# Reading a nanobody's interface with a HEAT repeat protein

The starting design is a nanobody (VHH) that sits against the helices of a bacterial HEAT repeat domain-containing protein.

Target sequence, possibly a single domain: MSDRPDELKKLSEIAADMKLPSDIRRKAIEQLGAIYTHEALLVLLDIAANENLVNKDRDLALKQAREVIKKTSPQ

Starting nanobody: QVQLQESGGGLVQAGGSLRLSCAASGNISGIKGMGWYRQAPGKEREFVAGILLGRFPFYADSVKGRFTISRDNAKNTVYLQMNSLKPEDTAVYYCAVIKPSSSSPGGIYYYWGQGTQVTVSS

A model of the two together, with the target as the first chain:
Amino acid sequence: MSDRPDELKKLSEIAADMKLPSDIRRKAIEQLGAIYTHEALLVLLDIAANENLVNKDRDLALKQAREVIKKTSPQ
Amino acid sequence: QVQLQESGGGLVQAGGSLRLSCAASGNISGIKGMGWYRQAPGKEREFVAGILLGRFPFYADSVKGRFTISRDNAKNTVYLQMNSLKPEDTAVYYCAVIKPSSSSPGGIYYYWGQGTQVTVSS
């Protein structure tokens, strides 16, 4: 877990980089969802709120955020 | 700091309905989600229903089709309409807000109300 902030930042940058192929962006979003932390949840919600991204990616981020909320204990 | 004011709990017979309300005030900028959790005696607090980004409702499987969450866009208030209530819905219901933490870099805070008791008698 010592590299978790760097991982979140890198995945967030990949997900938001519209020069990258859609497969790569969506894999980054799925990896964010697999972390199951409140920090990853915040990143997913920022992706879902980003109107500059394609709707499919925003919807995936929202789906992942819902799963994180359902499966994690709140603080 | 976000302050949450809950209302609408009470005692109701099985099959009945209740409507919970939660108003958020204080430092409400940056709220990412609002919703409801519940905790029955001897059980862990569990998710019930939420609204993400002010517009995307979602529900725990155990309440889908019976509960409806909604938001008053003019206020930072969420409602939980609880229909077809069952004794297993008996719990303290907590309003929750998800917001980025300014005191914990990269962190997130759940803000909580004091809870409102819902008791469903058979």
């Amino acid at each position: 877990m010592s590299d978790r902030p760097d991982e979140l930042k890198k995945l967030s940058e990949i997900a938001a980089d519209m020069k990258l192929p859609s497969d790569i962006r969506r894999k980054a979003i799925e990896q964010l969802g697999a972390i199951y932390t409140h920090e990853a949840l915040l990143v997913l919600l920022d992706i879902a709120a980003n109107e500059n991204l394609v709707n499919k990616d925003r919807d995936l981020a929202l789906k992942q955020a819902r799963e994180v909320i359902k499966k994690t204990s709140p603080q | 700091q976000v302050q949450l004011q809950e209302s609408g709990g009470g005692l109701v017979q099985a099959g009945g309905s209740l409507r919970l309300s939660c108003a958020a005030s204080g430092n409400i900028s940056g709220i990412k989600g609002m919703g409801w959790y519940r905790q029955a005696p001897g059980k862990e607090r569990e998710f019930v229903a939420g609204i993400l980004l002010g517009r995307f409702p979602f529900y725990a499987d155990s309440v889908k089709g019976r509960f409806t969450i909604s938001r008053d866009n003019a206020k930072n208030t969420v409602y939980l309409q609880m229909n077809s209530l069952k004794p297993e819905d008996t719990a303290v219901y907590y309003c929750a807000v998800i917001k980025p933490s300014s005191s914990s870099p990269g962190g997130i805070y759940y803000y909580w109300g004091q809870g409102t008791q819902v008791t469903v008698s058979s």

All structures and binding outcomes here are computed predictions, with no experiment behind them. Numbering runs sequentially along each chain and follows no antibody scheme.

The binder's CDR2 loop lays Leu52, Leu53, Phe56 and Phe58 across a largely hydrophobic surface around target Leu45, Leu62 and Ile69. CDR3 covers target His38, Leu41 and Leu42, while Lys32 of CDR1 forms a salt bridge with target Asp46. Framework aromatics meet target Ile69, Lys70 and Pro74.

Every mutation is in the binder. Each mutant is built from and compared with the working design, the best so far.

## CDR2 and the middle of CDR3

Q: Binder Leu52 in CDR2 rests on target Leu45, Leu62 and Ile69, and Gly106 in CDR3 grazes target Glu39. True or false: p.Leu52Met with p.Gly106Thr is predicted to favor binding.

A: False; it is predicted to disfavor binding strongly, and the pair is dropped. The mutant has no reliable placement on the target, so contacts cannot show which mutation is responsible.

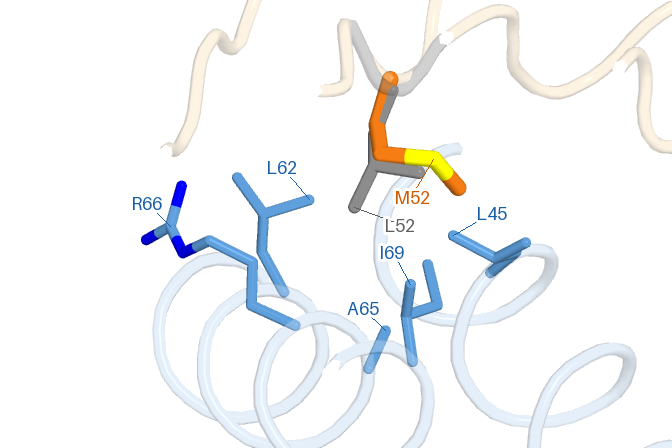
The p.Leu52Met site, laid onto the earlier pose, with the old side chain gray, the new one orange, and target Leu45, Leu62, Ala65, Arg66 and Ile69 blue. The close-ups each come from a single predicted structure, whose polar contacts are dashed; the discussion ignores those that don't recur across predictions.

Q: After p.Gly106Ser alone, at the glycine that grazes target Glu39, how well does this nanobody bind?

A: About as well as before, by prediction, so the glycine stays. The serine settles against target His38 to no evident benefit.

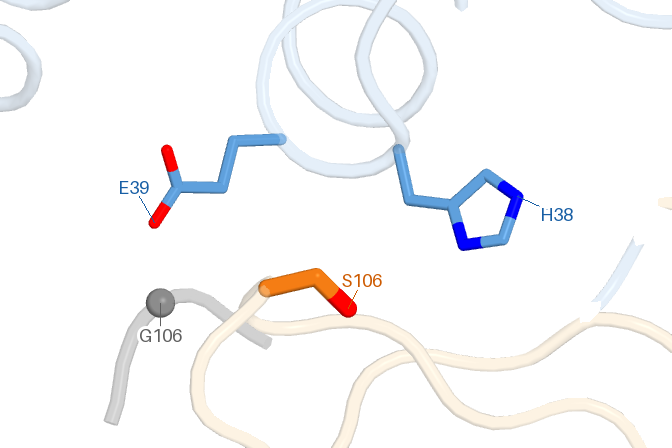
The p.Gly106Ser site beside target His38 and Glu39, with the old binder laid onto the new pose.

Q: Binder Phe58 lies against target Arg66, Ile69 and Lys70, and Gly107 in CDR3 brushes target Glu39 and Leu42. Does p.Phe58Glu with p.Gly107Lys make the nanobody bind better?

A: No, it is predicted to bind worse, and neither mutation is kept. Binder Glu58 forms salt bridges with target Arg66 and Lys70, while the new lysine only skims target Leu42. Binder positions 58 and 52 both lose target Ile69, suggesting that exposed charge pairs do not repay lost hydrophobic packing.

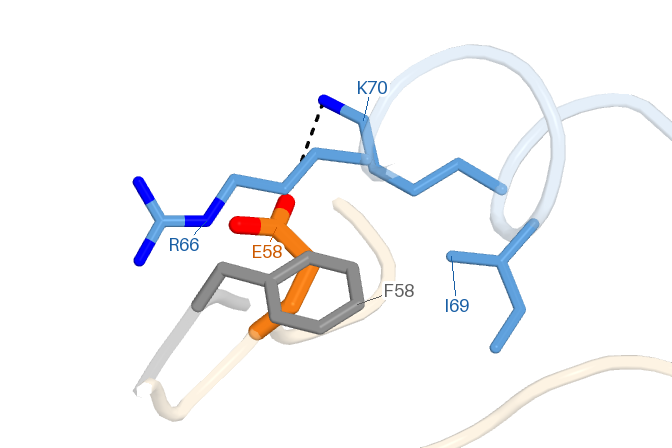
The p.Phe58Glu site with target Arg66, Ile69 and Lys70.

Q: Binder Leu53 covers target Leu45, Ala48 and Ala49, and Ile108 in CDR3 covers target His38, Leu41 and Leu42. Does p.Leu53Gly with p.Ile108Leu leave affinity intact?

A: No, predicted affinity drops steeply, and the starting design stands. Binder Gly53 holds no lasting contact, and binder Leu108 keeps target Leu41 and Leu42 but loses His38. Stripping a side chain from a hydrophobic patch is a plausible cause, though either mutation may contribute.

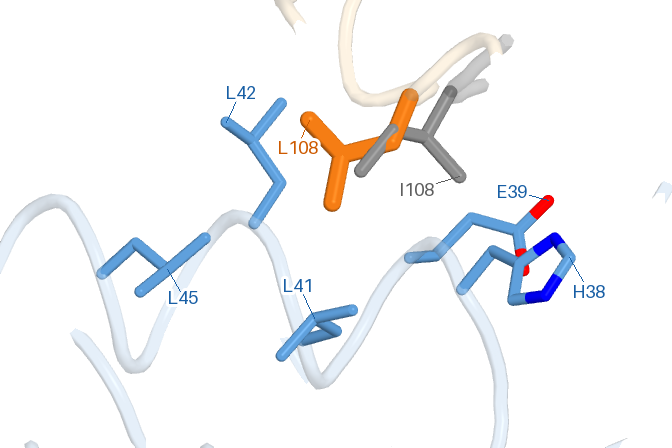
The p.Ile108Leu site with target His38, Glu39, Leu41, Leu42 and Leu45.

## CDR3 around target Leu42

Q: In CDR3, Ile98 touches target Ile69 and Pro100 sits on target Leu42. What is p.Ile98Leu with p.Pro100Gly likely to do to binding?

A: The pair is predicted to enhance it and enters the working design. Binder Leu98 now meets target Leu41, while the glycine has little contact with target Leu42. Binder Ser102 gains packing against target Leu42 and Val43 and a backbone hydrogen bond to target Asp46. Replacing rigid proline may let the loop resettle, but neither mutation is tested alone.

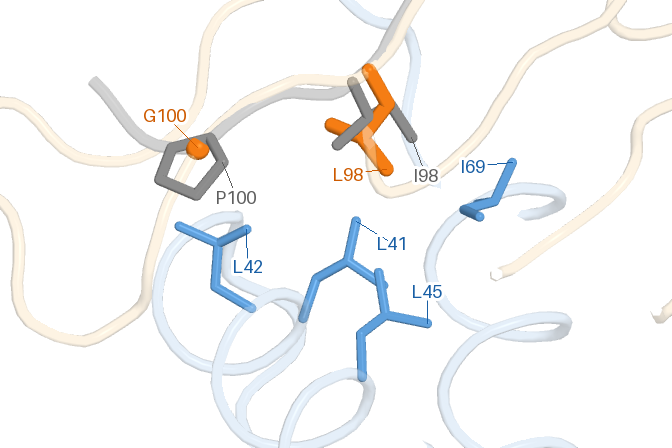
The p.Ile98Leu and p.Pro100Gly sites with target Leu41, Leu42, Leu45 and Ile69.

Q: Binder Gly107 now just brushes target Leu42. True or false: p.Gly107Ser is expected to favor binding.

A: False; predicted binding is essentially unaffected, and the mutation is set aside. The serine makes the same faint contact. Binder Ser102 loses its recent contacts, which suggests they are dispensable.

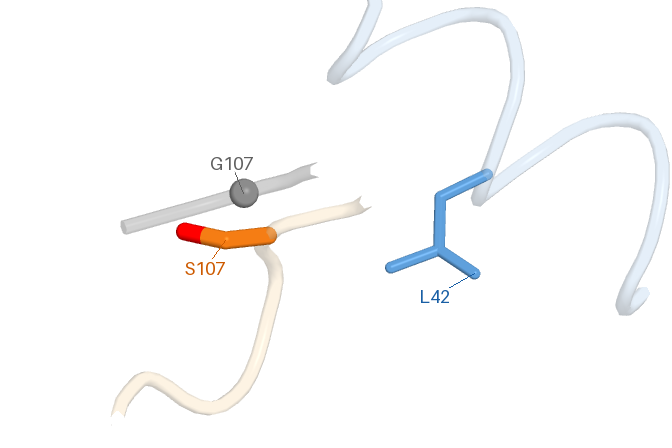
The p.Gly107Ser site with target Leu42.

Q: Binder Gly106 has no stable target contact in the working design. After p.Gly106Ser in this background, how well does the nanobody bind?

A: Better than before, by prediction, and the serine is kept. It has no stable contact either, but binder Lys32, Leu98 and Tyr109 gain packing against target Leu45, Leu42 and His38 respectively, while binder Ser102 loosens its hold. An indirect effect on loop shape could explain why the same mutation is neutral in the starting loop.

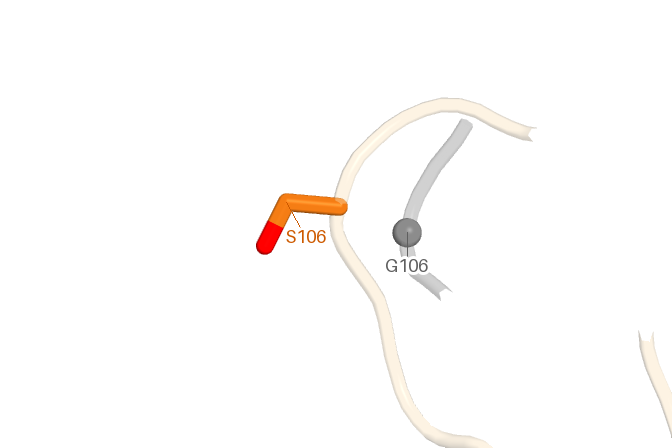
The p.Gly106Ser site, with no target residue near enough to draw.

Q: Ser101 in CDR3 lightly touches target Leu42. Does p.Ser101Phe make the nanobody bind better?

A: No, modelled binding stays about the same, and the serine remains. The ring scarcely reaches target Leu42, so its hydrophobic surface probably goes unused. Nearby, binder Ser102 regains contacts while binder Leu98 loses target Leu42.

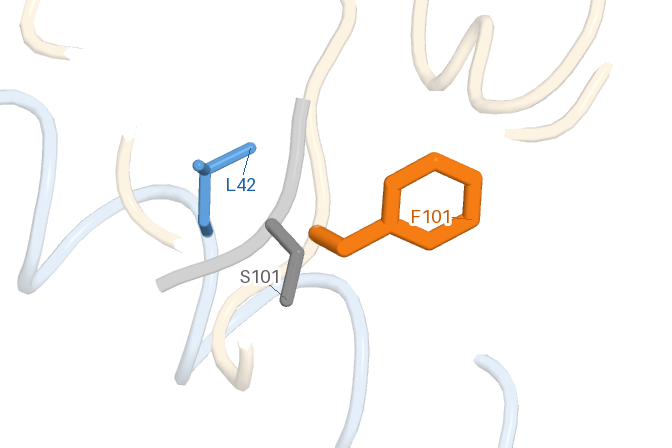
The p.Ser101Phe site with target Leu42.

## The hydrophobic surface around target Leu62 and Ile69

Q: Binder Phe56 leans on target Leu62, and binder Gly100 grazes target Leu42. Does p.Phe56Tyr with p.Gly100Pro leave affinity intact?

A: No, predicted affinity drops, and both are discarded. The tyrosine keeps target Leu62 and the proline presses on target Leu42. However, binder Leu98 loses target Leu42, and binder Tyr109 loses target His38 and Glu39. Proline may constrain CDR3 unfavorably, although the added hydroxyl could also carry a cost.

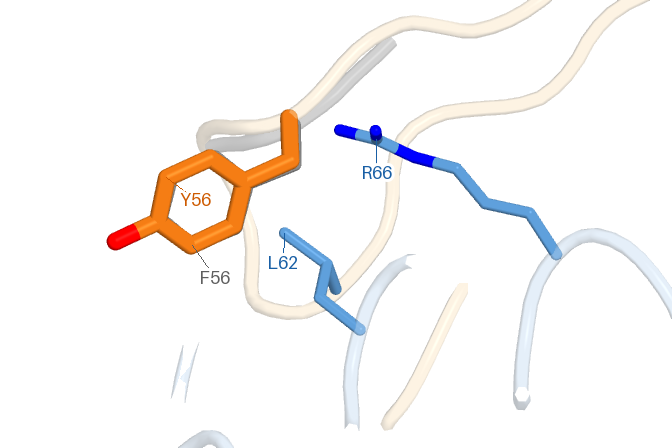
The p.Phe56Tyr site with target Leu62 and Arg66.

Q: Binder Leu52 nestles among target Leu45, Leu62 and Ile69, and binder Leu98 contacts target Leu41 and Leu42. What is p.Leu52Phe with p.Leu98Phe likely to do to binding?

A: The pair is predicted to diminish it greatly, so both leucines stay. No dependable bound arrangement emerges. The rings may be too bulky for these sites, but there are no contacts to confirm that.

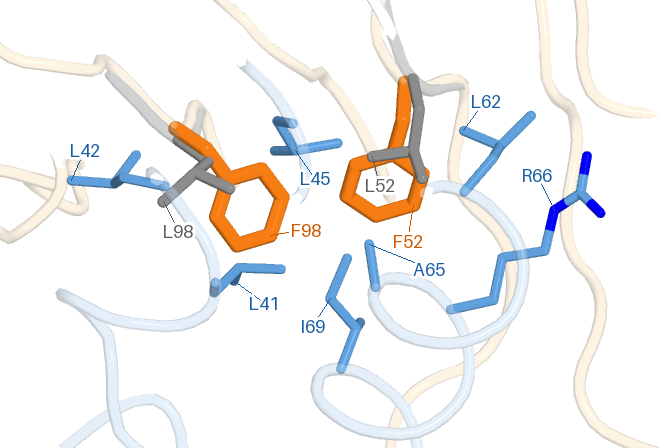
The p.Leu52Phe and p.Leu98Phe sites, laid onto the earlier pose, with target residues including Leu41, Leu42, Leu45, Leu62 and Ile69.

Q: Binder Phe56 meets target Leu62, and binder Phe58 spans target Arg66, Ile69 and Lys70. True or false: p.Phe56Leu with p.Phe58Tyr is predicted to favor binding.

A: False; it is predicted to disfavor binding heavily, and both phenylalanines stay. The mutant's placement is too uncertain to explain the loss. Both swaps look conservative, which hints that this surface is sensitive to exact side-chain shape.

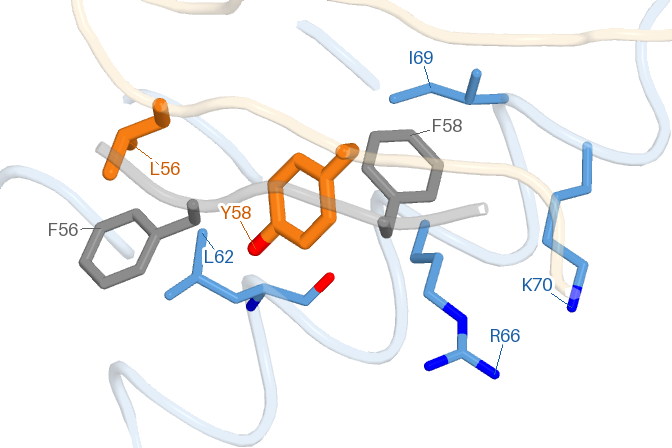
The p.Phe58Tyr and p.Phe56Leu sites with target Leu62, Arg66, Ile69 and Lys70.

## CDR3 at target His38, Glu39 and Asp46

Q: Binder Ser102 skims target Glu39, Leu42 and Val43, and binder Gly107 has no persistent contact. After p.Ser102Lys with p.Gly107Ser, how well does the nanobody bind?

A: It is expected to bind better, and both mutations join the working design. Binder Lys102 lies along target Leu42 and forms a salt bridge with target Asp46, using both its hydrocarbon stem and its charged tip. Binder Ser107 hydrogen-bonds to the backbone of target His38 and Glu39, and binder Ile108 gains a backbone-to-backbone hydrogen bond with target His38. Binder Leu98 shifts to target Ile69. Since p.Gly107Ser alone is neutral in an earlier background, any benefit from it may depend on binder Ser106 or Lys102.

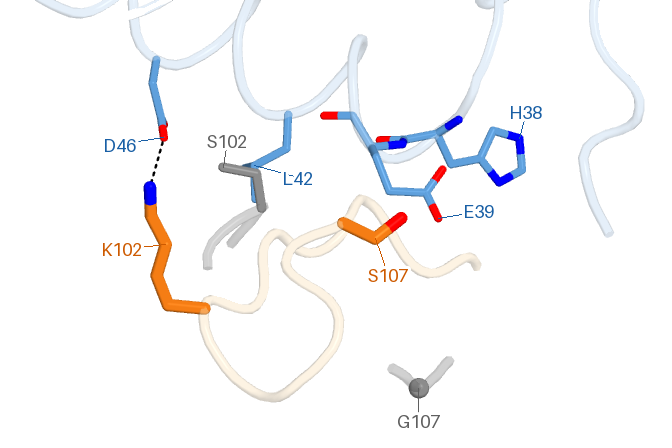
The p.Gly107Ser and p.Ser102Lys sites with target His38, Glu39, Leu42 and Asp46, the old binder laid onto the new pose.

Q: Binder Ser106 brushes target Glu39 and Leu42, and binder Ser107 bonds to the backbone of target His38 and Glu39. Does p.Ser106Gly with p.Ser107Ala make the nanobody bind better?

A: No, it is predicted to bind far worse, and the serines stay. Alanine, which has no hydroxyl, loses those hydrogen bonds and merely grazes target Leu42. Binder Ile108 also loses its backbone bond to target His38. The serines plausibly cooperate, one shaping the loop and the other fastening it.

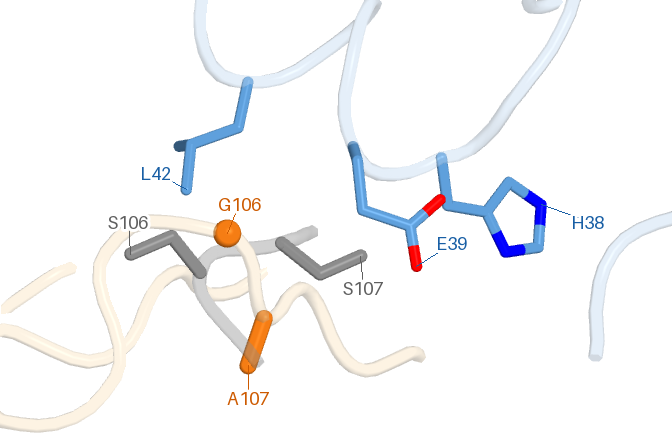
The p.Ser107Ala and p.Ser106Gly sites with target His38, Glu39 and Leu42.

## The base of CDR3 and the CDR2 patch

Q: Pro57 in CDR2 has only slight contact with target Arg66, and Tyr110 in CDR3 rests against target His38 and Pro74. Does p.Pro57Tyr with p.Tyr110Ala leave affinity intact?

A: No, computed affinity falls sharply, and neither is adopted. Binder Tyr57 finds no regular partner, and binder Ala110 hardly reaches target His38. The nanobody shifts, breaking the salt bridge from its Lys32 to target Asp46. The lost ring may act as a brace, though removing the proline could also disturb CDR2.

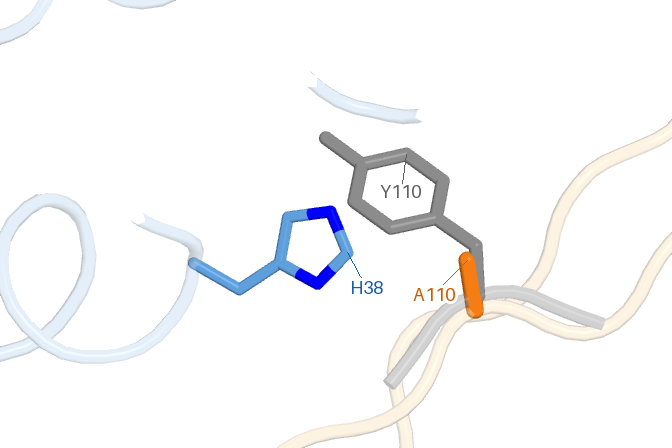
The p.Tyr110Ala site with target His38, the old binder laid onto the new pose.

Q: Binder Leu52 contacts target Leu45, Leu62 and Ile69, and binder Leu53 covers target Ala48 and Ala49. What is p.Leu52Val with p.Leu53Phe likely to do to binding?

A: The pair is expected to weaken it severely and is dropped. With no trustworthy pose, the cause is conjecture: valine may fall short of its partners, or phenylalanine may crowd the target helix.

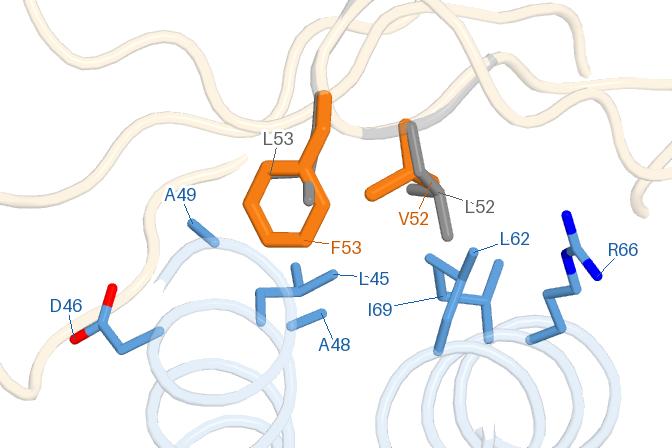
The p.Leu52Val and p.Leu53Phe sites, laid onto the earlier pose, with target residues including Leu45, Ala48, Ala49, Leu62 and Ile69.

Q: Binder Tyr109 now lacks a steady partner, while binder Tyr110 meets target His38 and Pro74. True or false: p.Tyr109Val with p.Tyr110His is predicted to favor binding.

A: False; it is predicted to disfavor binding, and both tyrosines stay. The histidine keeps target His38 but loses target Pro74, and binder Ser107 loses its bond to the backbone of target His38. A smaller ring may replace tyrosine only partly, and the valine could also alter the loop.

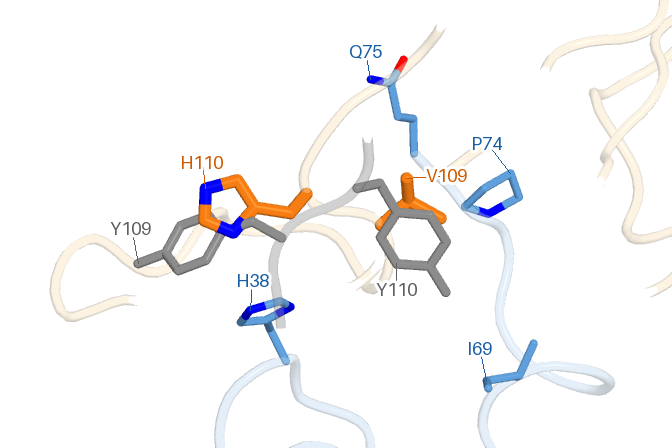
The p.Tyr110His and p.Tyr109Val sites with target His38, Ile69, Pro74 and Gln75.

Q: Binder Leu98 sits against target Ile69. After p.Leu98Tyr, how well does the nanobody bind?

A: Far less well, by prediction, so leucine stays. The tyrosine still touches target Ile69, but binder Ser107 loses its hold on target His38 and Glu39, and binder Arg55 comes near the like-charged target Arg58. The larger side chain probably disturbs the seating of CDR3.

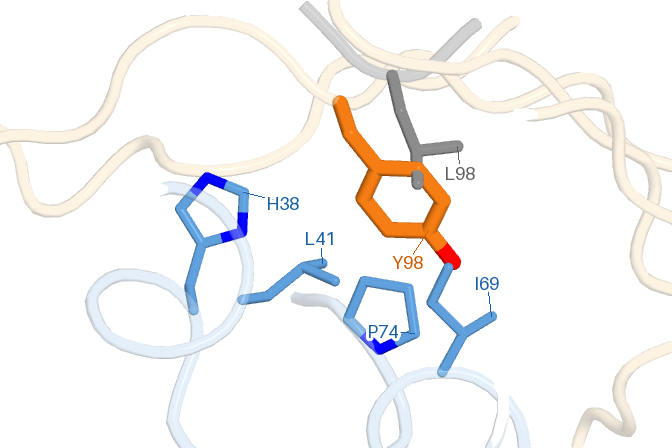
The p.Leu98Tyr site with target His38, Leu41, Ile69 and Pro74.

## The whole interface

The best design overall carries p.Ile98Leu, p.Pro100Gly, p.Ser102Lys, p.Gly106Ser and p.Gly107Ser. It is predicted to bind far better than the starting design, and its interface is modelled with confidence.

Final nanobody: QVQLQESGGGLVQAGGSLRLSCAASGNISGIKGMGWYRQAPGKEREFVAGILLGRFPFYADSVKGRFTISRDNAKNTVYLQMNSLKPEDTAVYYCAVLKGSKSSPSSIYYYWGQGTQVTVSS

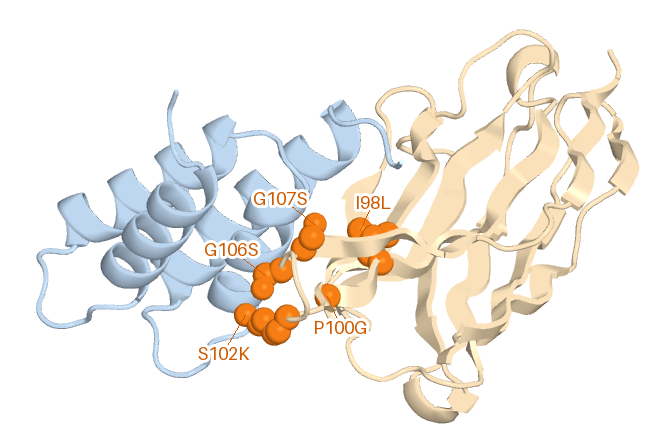
The final complex, with the target pale blue, the binder pale orange and the side chains that differ from the start as orange spheres.

Against this target, the predictions favor a closely fitted hydrophobic center. Binder Leu52, Leu53, Phe56 and Phe58 cover the surface formed by target Leu45, Ala48, Ala49, Leu62 and Ile69. Medium-sized aliphatic side chains suit binder position 98, against target Ile69, and position 108, against target Leu41, Leu42 and Leu45. Binder Tyr110 spans target His38 and Pro74, alongside the untested framework aromatics Tyr37, Phe47 and Trp112.

Around that center, they favor binder lysines at 32 and 102 facing target Asp46, and a CDR3 combining Gly100, Ser106 and Ser107, with the last bonding to the backbone of target His38 and Glu39.

They disfavor aromatic bulk at binder position 98, smaller side chains at 110, losing the serine pair, and reshaping the CDR2 hydrophobes, even in exchange for salt bridges. Most of these warnings come from paired mutations, so they apply more firmly to the combinations than to any single residue.